# Shaping a nanobody against a TPR protein

Our target is a tetratricopeptide repeat (TPR) protein from Pseudoteredinibacter.

Target sequence: MSLDSNIAHQIEELCDRGYQLYDEQSYEAALRVFYQAWLKLPKPQAQYQQAAWVLTAIGDSYYKLSNYSQSIEALNSALHCPGGQLAFIHTRLAQAYYESGDKNSSAEHFQKAEEMDPKQTQKLAPKYRLFIKNNRLKR

Starting nanobody, numbered sequentially rather than by an antibody scheme: QVQLVESGGGLVQVGGSLRLSCVVSGSFGGNIYMGWYRQAPGKRREMVADIDRDGGINYAGSVKGRFTISRDNAKKTSYLQMNNVKPEDTGVYYCRLEQYGSYWGQGTQVTVSS

The predicted pose of the binder on its target:
């Protein structure tokens, strides 16, 4: 679970660079940097808390590129890392499932996100908010 | 180690303005969810505002239209601009970071005087 401090620092620097590219909307370039950060992790990578960070960054970048299948894969992997059960990861995963056409998985993850943090869905685009509202009114 | 340091609290007159800052150090980047919470004496900590890296914002109803949250990703800083403050805004204001767990600052006191 604990990572060597030098490697952790290298991952932090790479992720900072990757997110600068992400903020510039250079998502393909950001992905290349985030994969470099992934390669810094000793195997098996999923035992480290930092794996959740890197996988989330990869998933977010794929989501912005509309590559929802790769986004879903990375985000699901992040959920299984130490510290990876986070409301915002469920929210992004639900959005990716929605866009990929898997509305059942989308609804399940939106529900989990709201259970963890009720405000997660309030700032989303209207299509997601309407979808969530309609699923809350189950009868 | 992730650390959050709030600043900018203090005494402010009713109807006045105050700007709180929260500087994050040791964070690993990411889609950082940054928020401000407050706690009045004898009350539960409540959300005031939050902002994600993509600019999505939520406000508590009691502060909407009066408070503005913003962030500077390069400085790893969030800001809470408090305008037209009311006695009900008195409390300790905590910065929150949500990424790999919840991280909280030590809090900064805001006291609204008549």
């Amino acid at each position: 679970m604990s990572l060597d401090s030098n490697i952790a620092h290298q991952i932090e620097e790479l992720c900072d660079r990757g997110y600068q590219l992400y903020d510039e909307q250079s998502y393909e370039a950001a992905l290349r940097v985030f994969y470099q950060a992934w390669l810094k992790l000793p195997k098996p990578q999923a035992q480290y808390q930092q794996a959740a960070w890197v996988l989330t960054a990869i998933g977010d970048s794929y989501y912005k590129l509309s590559n929802y299948s790769q986004s879903i894969e990375a985000l699901n992997s992040a959920l299984h890392c130490p510290g990876g059960q986070l409301a915002f990861i469920h929210t992004r995963l639900a959005q990716a499932y929605y866009e990929s056409g898997d509305k059942n998985s989308s609804a399940e993850h939106f529900q989990k996100a709201e259970e963890m943090d009720p405000k997660q869905t309030q700032k989303l685009a209207p299509k997601y908010r309407l979808f969530i509202k309609n699923n809350r009114l189950k009868r | 180690q992730v650390q959050l340091v709030e600043s900018g609290g203090g005494l402010v007159q009713v109807g006045g303005s105050l700007r709180l800052s929260c500087v994050v150090s040791g964070s690993f980047g990411g889609n950082i969810y940054m928020g401000w919470y407050r706690q009045a004496p004898g009350k539960r900590r409540e959300m005031v505002a939050d902002i994600d890296r993509d600019g999505g914002i939520n406000y508590a109803g009691s502060v909407k239209g009066r408070f503005t949250i913003s962030r500077d990703n390069a400085k790893k800083t969030s800001y809470l601009q408090m305008n037209n403050v009311k006695p009900e805004d008195t409390g300790v204001y905590y910065c929150r970071l949500e990424q790999y767990g919840s991280y909280w600052g030590q809090g900064t006191q805001v006291t609204v005087s008549s």

Every structure and every effect on binding described here is a computed prediction, and none has been measured.

## Position 33 in CDR1

We begin by changing the binder's tyrosine 33 to lysine, which is predicted to be harmless. The mutant scores about level with the parent sequence, meaning the best design so far, and the parent stays.

Tyr33 only grazes the target's Gln120 and Lys123, whereas lysine forms a salt bridge to its Asp117. Meanwhile, the binder's Asp50 and Asp54 lose their bridges to the target's Lys123 and Lys64, respectively. The gains and losses may simply cancel.

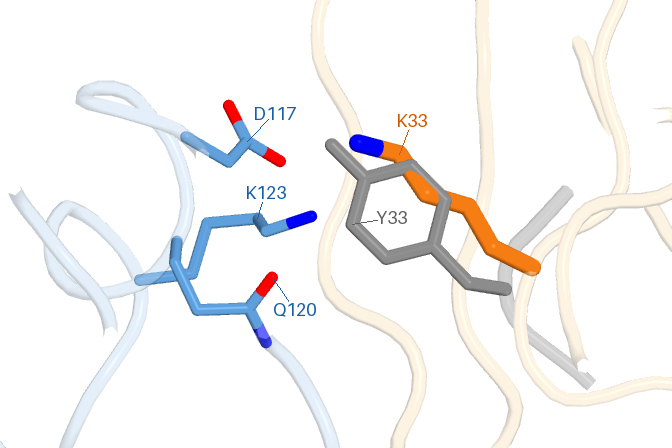
Tyrosine 33 to lysine, with the old side chain in gray, the new one in orange, and the target's Asp117, Gln120 and Lys123 in blue. Here and below, any dashes link polar atoms that lie close in one sampled model; the discussion ignores those that don't recur across predictions.

## Positions 57 and 98 in CDR2 and CDR3

Next we take isoleucine 57 to glutamine. Predicted binding hardly moves, so we keep the parent sequence. Isoleucine just brushes the target's Lys123, and glutamine finds no lasting partner. The binder's Asp54 loses its salt bridge to the target's Arg92, apparently at little cost.

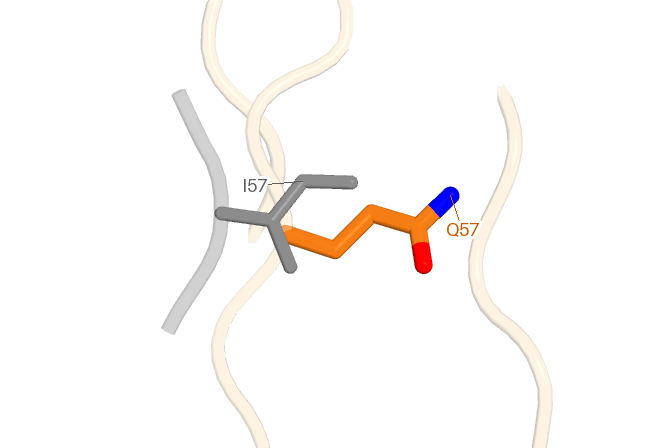
Isoleucine 57 to glutamine, with no target residue near enough to draw.

What about glutamate 98 to methionine? This substitution is predicted to be very harmful, and we drop it. Glu98 has no stable contact with the target, yet the mutant cannot be placed on the target with any confidence. The charge might support the loop's shape or attract the target from a distance, but the contacts do not explain the result.

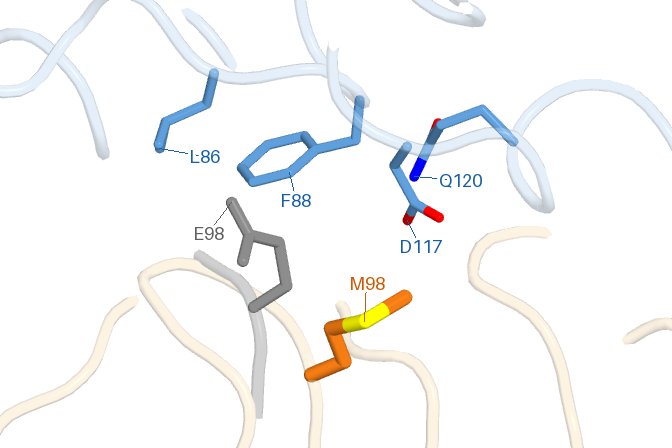
Glutamate 98 to methionine, shown with the target's Leu86, Phe88, Asp117 and Gln120.

Changing isoleucine 57 to alanine is predicted to be harmless, and the parent sequence stands. The faint contact with the target's Lys123 disappears, as does the bridge from the binder's Asp54 to Arg92, while the binder's Tyr100 now rests against the target's Thr56. With both a small and a polar replacement tolerated, position 57 seems to contribute little.

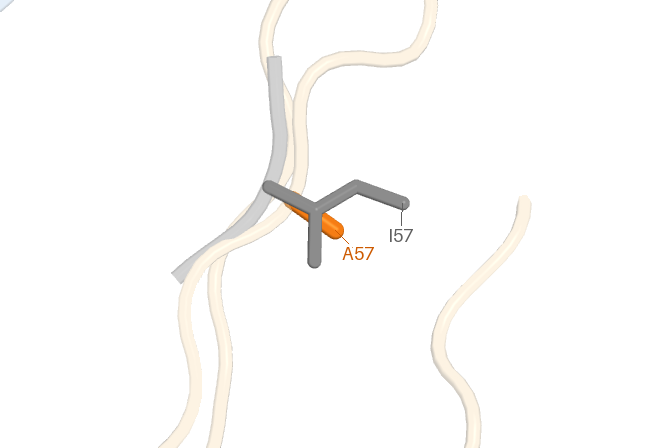
Isoleucine 57 to alanine, with the old binder laid onto the new pose and no target residue within drawing range.

## CDR1 and the target's helices

Now we change asparagine 31 to glycine. This is predicted to boost binding, and the mutant becomes the parent sequence.

Asn31 skims the target's Tyr19, Asp60, Phe88 and Arg92. Glycine makes no persistent contact, but the binder's Tyr33 now settles against Phe88. Perhaps removing a poorly engaged side chain gives the loop the room or flexibility to bring these aromatic rings together.

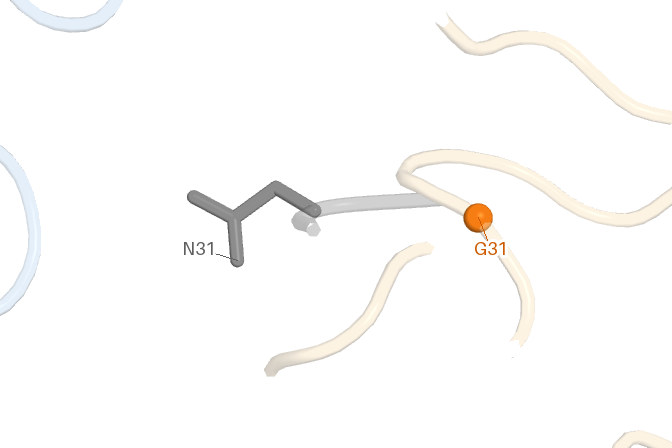
Asparagine 31 to glycine, with the old binder laid onto the new pose and no target residue close enough to show.

On that background we change glycine 29 to arginine. The mutant is expected to be a stronger binder, and we carry it forward.

Position 29 keeps its backbone hydrogen bond to the target's Asp16, and the new side chain lies against Glu12 and Trp53. Arginine plausibly suits this patch because its flat, positive tip is at home beside both acids and aromatic rings. Its neighbours in the binder adjust too. Phe28 leaves the target's Glu12, Cys15 and Trp53 and gains a backbone hydrogen bond to Asp16, while Ser27 meets Glu12.

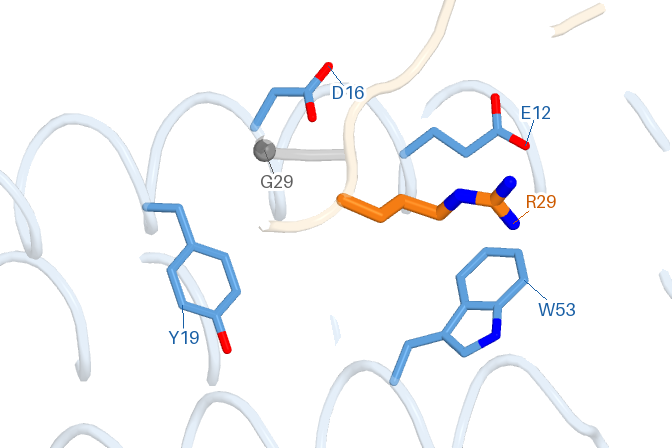
Glycine 29 to arginine, with the target's Glu12, Asp16, Tyr19 and Trp53.

## Across the three loops

Here we combine arginine 29 to glycine, tyrosine 33 to phenylalanine and tyrosine 100 to threonine. The mutant scores far below the parent sequence and is discarded.

The binder shifts on the target. Gly29 retains the backbone bond to the target's Asp16 but gives up Glu12 and Trp53. Phe33 still meets the target's Phe88 and Lys123, though without a hydroxyl it loses the hydrogen bond to Gln120. Thr100 touches the target's Ala52 and Trp53 but lacks tyrosine's contacts with Leu86, Phe88 and Thr56. Each substitution removes something, so we cannot single one out.

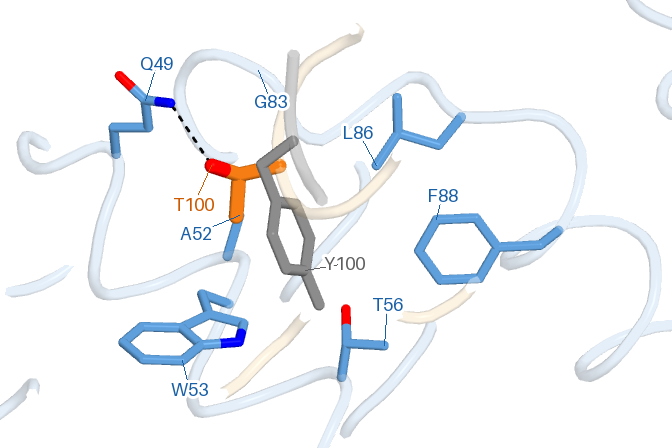
Tyrosine 100 to threonine, with target residues including Ala52, Trp53, Thr56, Leu86 and Phe88.

Taking asparagine 58 to glutamate is predicted to be harmless, with no gain to carry forward. Asparagine sits at the fringe of the target's Lys119, Gln122 and Lys123, and the longer glutamate makes fuller contact with Gln122 and Lys123. An acid beside lysines looks attractive, but it forms no salt bridge here.

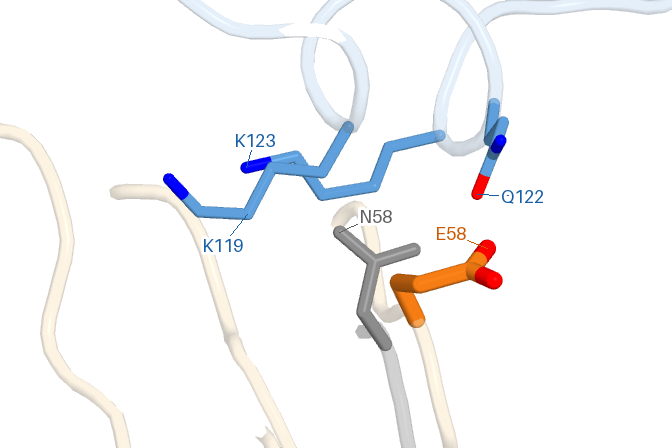
Asparagine 58 to glutamate, beside the target's Lys119, Gln122 and Lys123.

Our next mutant has arginine 29 to isoleucine, isoleucine 32 to valine and asparagine 58 to aspartate. Together they are predicted to diminish binding sharply, and the parent sequence remains.

The pose shifts, and Ile29 only brushes the target's Asp16 and Tyr19, losing arginine's hold on Glu12 and Trp53. Val32 preserves the contact with the target's Phe88, and Asp58 stays as peripheral as asparagine. Losing arginine is therefore a reasonable suspect, although this mutant does not isolate it.

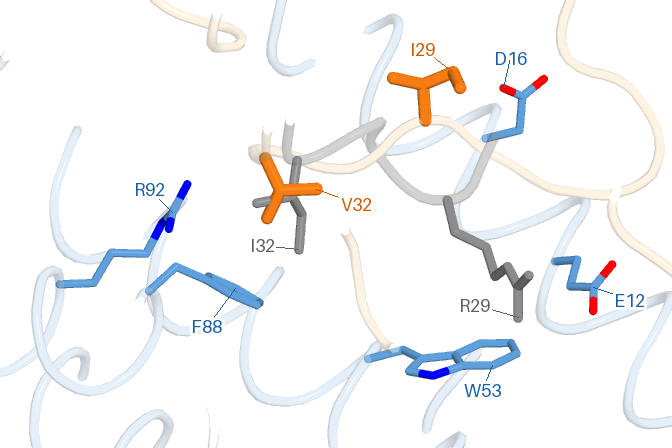
Arginine 29 to isoleucine and isoleucine 32 to valine, with the target's Glu12, Asp16, Trp53, Phe88 and Arg92.

## CDR1 from position 30 to 33

We turn to glycine 31 to phenylalanine, which is predicted to be harmful and is not kept. Neither residue holds a contact with the target, so the visible losses lie along the loop. The binder's Ser27 leaves the target's Glu12, its Phe28 loses the backbone bond to Asp16, and its Tyr33 parts from Lys123. Glycine now outranks both asparagine and phenylalanine, suggesting that the loop sits best without a side chain here.

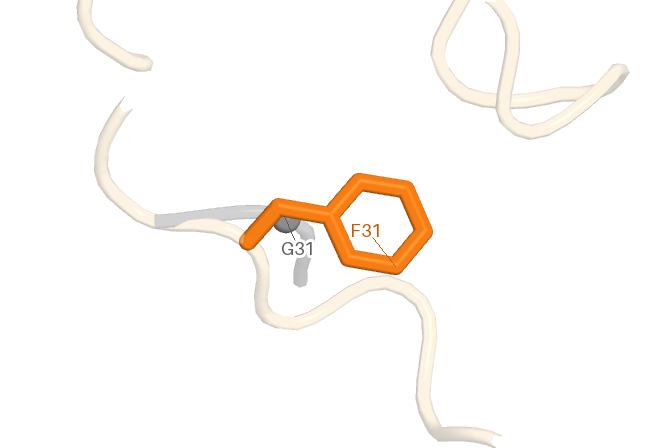
Glycine 31 to phenylalanine, with no target residue near enough to appear.

Next door, we change glycine 30 to alanine. This mutant scores below the parent sequence, and we set it aside. Glycine lightly touches the target's Asp16 and Tyr19, alanine grazes only Tyr19, and the binder's Arg29 loses its backbone bond to Asp16. Even a methyl group may be enough to disturb this stretch, since glycine allows backbone angles that other residues resist.

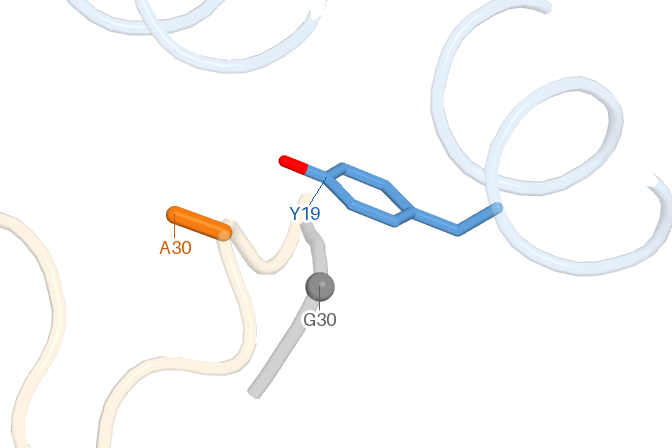
Glycine 30 to alanine, beside the target's Tyr19.

With tyrosine 33 to histidine, the mutant is expected to be a much weaker binder, so tyrosine stays.

In this parent, Tyr33 leans on the target's Phe88 and Lys123 and hydrogen-bonds to Gln120. Histidine sustains none of that. The pose shifts, CDR1 loses its backbone bonds to the target's Asp16, and the binder's Arg53 gains a bridge to the target's Asp60 while approaching the like-charged Arg92. Recall that lysine at 33 is tolerated in the starting design, where tyrosine is scarcely engaged. The position seems to matter more once the ring is seated.

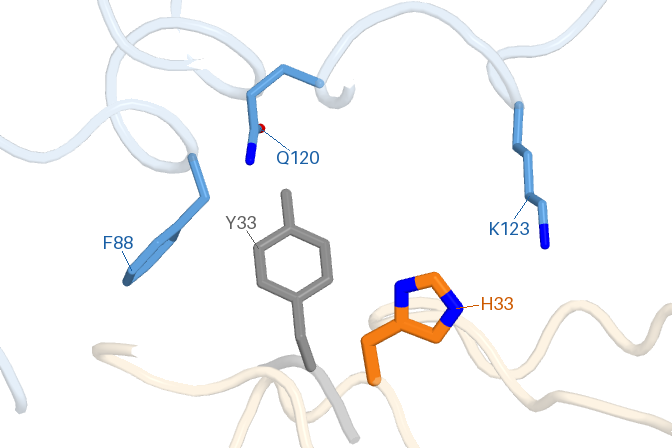
Tyrosine 33 to histidine, with the target's Phe88, Gln120 and Lys123.

Then comes glycine 30 to isoleucine, which is predicted to diminish binding greatly and is rejected. Isoleucine loses glycine's light contacts with the target's Asp16 and Tyr19, and the binder's Phe28 and Arg29 both lose their backbone bonds to Asp16. The penalty grows from alanine to this larger, branched residue, as we might expect if space or backbone freedom is limiting.

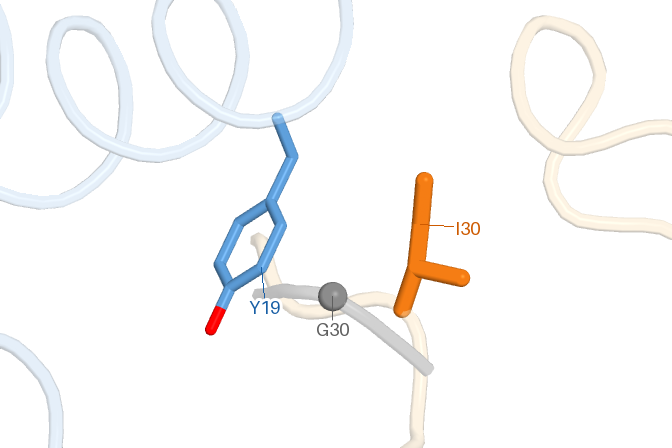
Glycine 30 to isoleucine, beside the target's Tyr19.

## CDR2 and the loops around it

Changing aspartate 54 to glutamine is predicted to be very harmful, and the parent sequence is retained. Aspartate forms salt bridges with the target's Lys64 and Arg92, whereas neutral glutamine scarcely reaches Arg92. Earlier mutants lose one bridge or the other without a net penalty, so the likely problem is leaving this basic patch without its negative partner altogether.

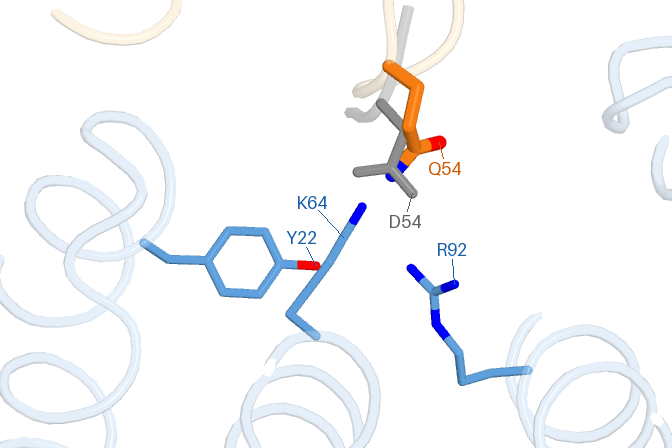
Aspartate 54 to glutamine, with the target's Tyr22, Lys64 and Arg92.

Now consider phenylalanine 28 to glycine, isoleucine 32 to leucine and asparagine 58 to arginine. This mutant is expected to be a weaker binder, and we leave it behind.

Gly28 still bonds through its backbone to the target's Asp16, and Leu32 still meets Phe88. Arg58 goes beyond asparagine's glancing contacts, lying along the target's Lys119 and hydrogen-bonding to its backbone. However, the binder's Ser27 loses Glu12 and its Arg29 loses the bond to Asp16. These CDR1 losses may outweigh the gains, though we cannot assign them to one substitution.

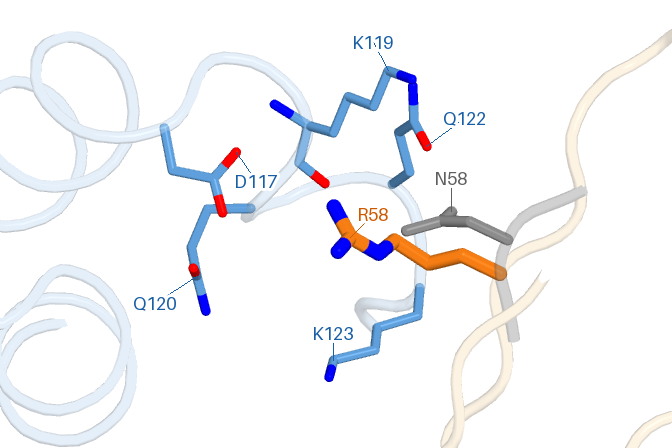
Asparagine 58 to arginine, with target residues including Lys119, Gln122 and Lys123.

We next combine asparagine 58 to glutamate, tyrosine 100 to phenylalanine and serine 102 to aspartate. The set is predicted to be helpful, and the mutant becomes the parent sequence.

Phe100 gives up tyrosine's hydrogen bond to the target's Thr56 but nestles against that residue, keeps Trp53, Leu86 and Phe88, and adds Ala52 and Ile89. A ring without a hydroxyl may fit this largely nonpolar patch better. Glu58 again meets the target's Gln122 and Lys123, while Asp102, like serine, has no lasting contact. The binder's Glu98 gains a salt bridge to the target's Lys119, although it also nears the like-charged Asp117. Glu58 alone makes little difference, so the other substitutions probably contribute, but we cannot divide the credit.

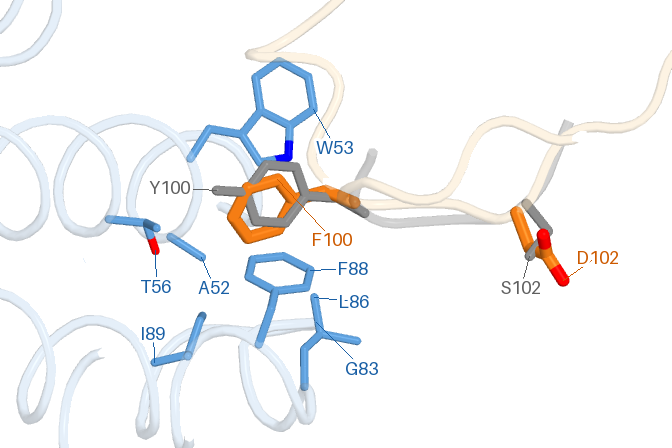
Tyrosine 100 to phenylalanine and serine 102 to aspartate, with target residues including Ala52, Trp53, Thr56, Leu86, Phe88 and Ile89.

## The whole interface

That mutant is the best design overall, differing from the start by Arg29, Gly31, Glu58, Phe100 and Asp102. It scores far above the starting design, and its interface is predicted with moderate confidence.

Final sequence: QVQLVESGGGLVQVGGSLRLSCVVSGSFRGGIYMGWYRQAPGKRREMVADIDRDGGIEYAGSVKGRFTISRDNAKKTSYLQMNNVKPEDTGVYYCRLEQFGDYWGQGTQVTVSS

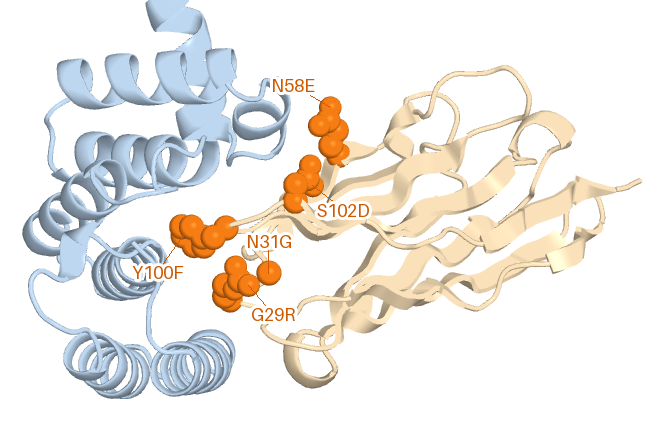
The final complex, with the target in pale blue, the binder in pale orange, and side chains that differ from the start as orange spheres.

So what does this target want from a binder? In CDR1, the predictions favor arginine at 29 against the target's Trp53, glycines at 30 and 31, and a backbone that can hydrogen-bond to its Asp16. The binder's Ile32 and Tyr33 cover the target's Phe88, with the tyrosine also bonding to Gln120. In CDR3, they favor an aromatic ring at 100, with phenylalanine in the best design, although that evidence comes only from combined substitutions.

They also favor complementary charges, most clearly aspartate at 54 facing the target's Lys64 and Arg92, and they support keeping glutamate at 98. The binder's Asp50, Arg53 and Lys76 form modelled bridges to the target's Lys123, Asp23 and Asp16, respectively, but are untested by substitution. Position 57 looks permissive, and 58 accepts glutamate. The predictions argue against adding side chains at 30 or 31, replacing a seated Tyr33 with histidine, and removing the negative charge at 54 or 98.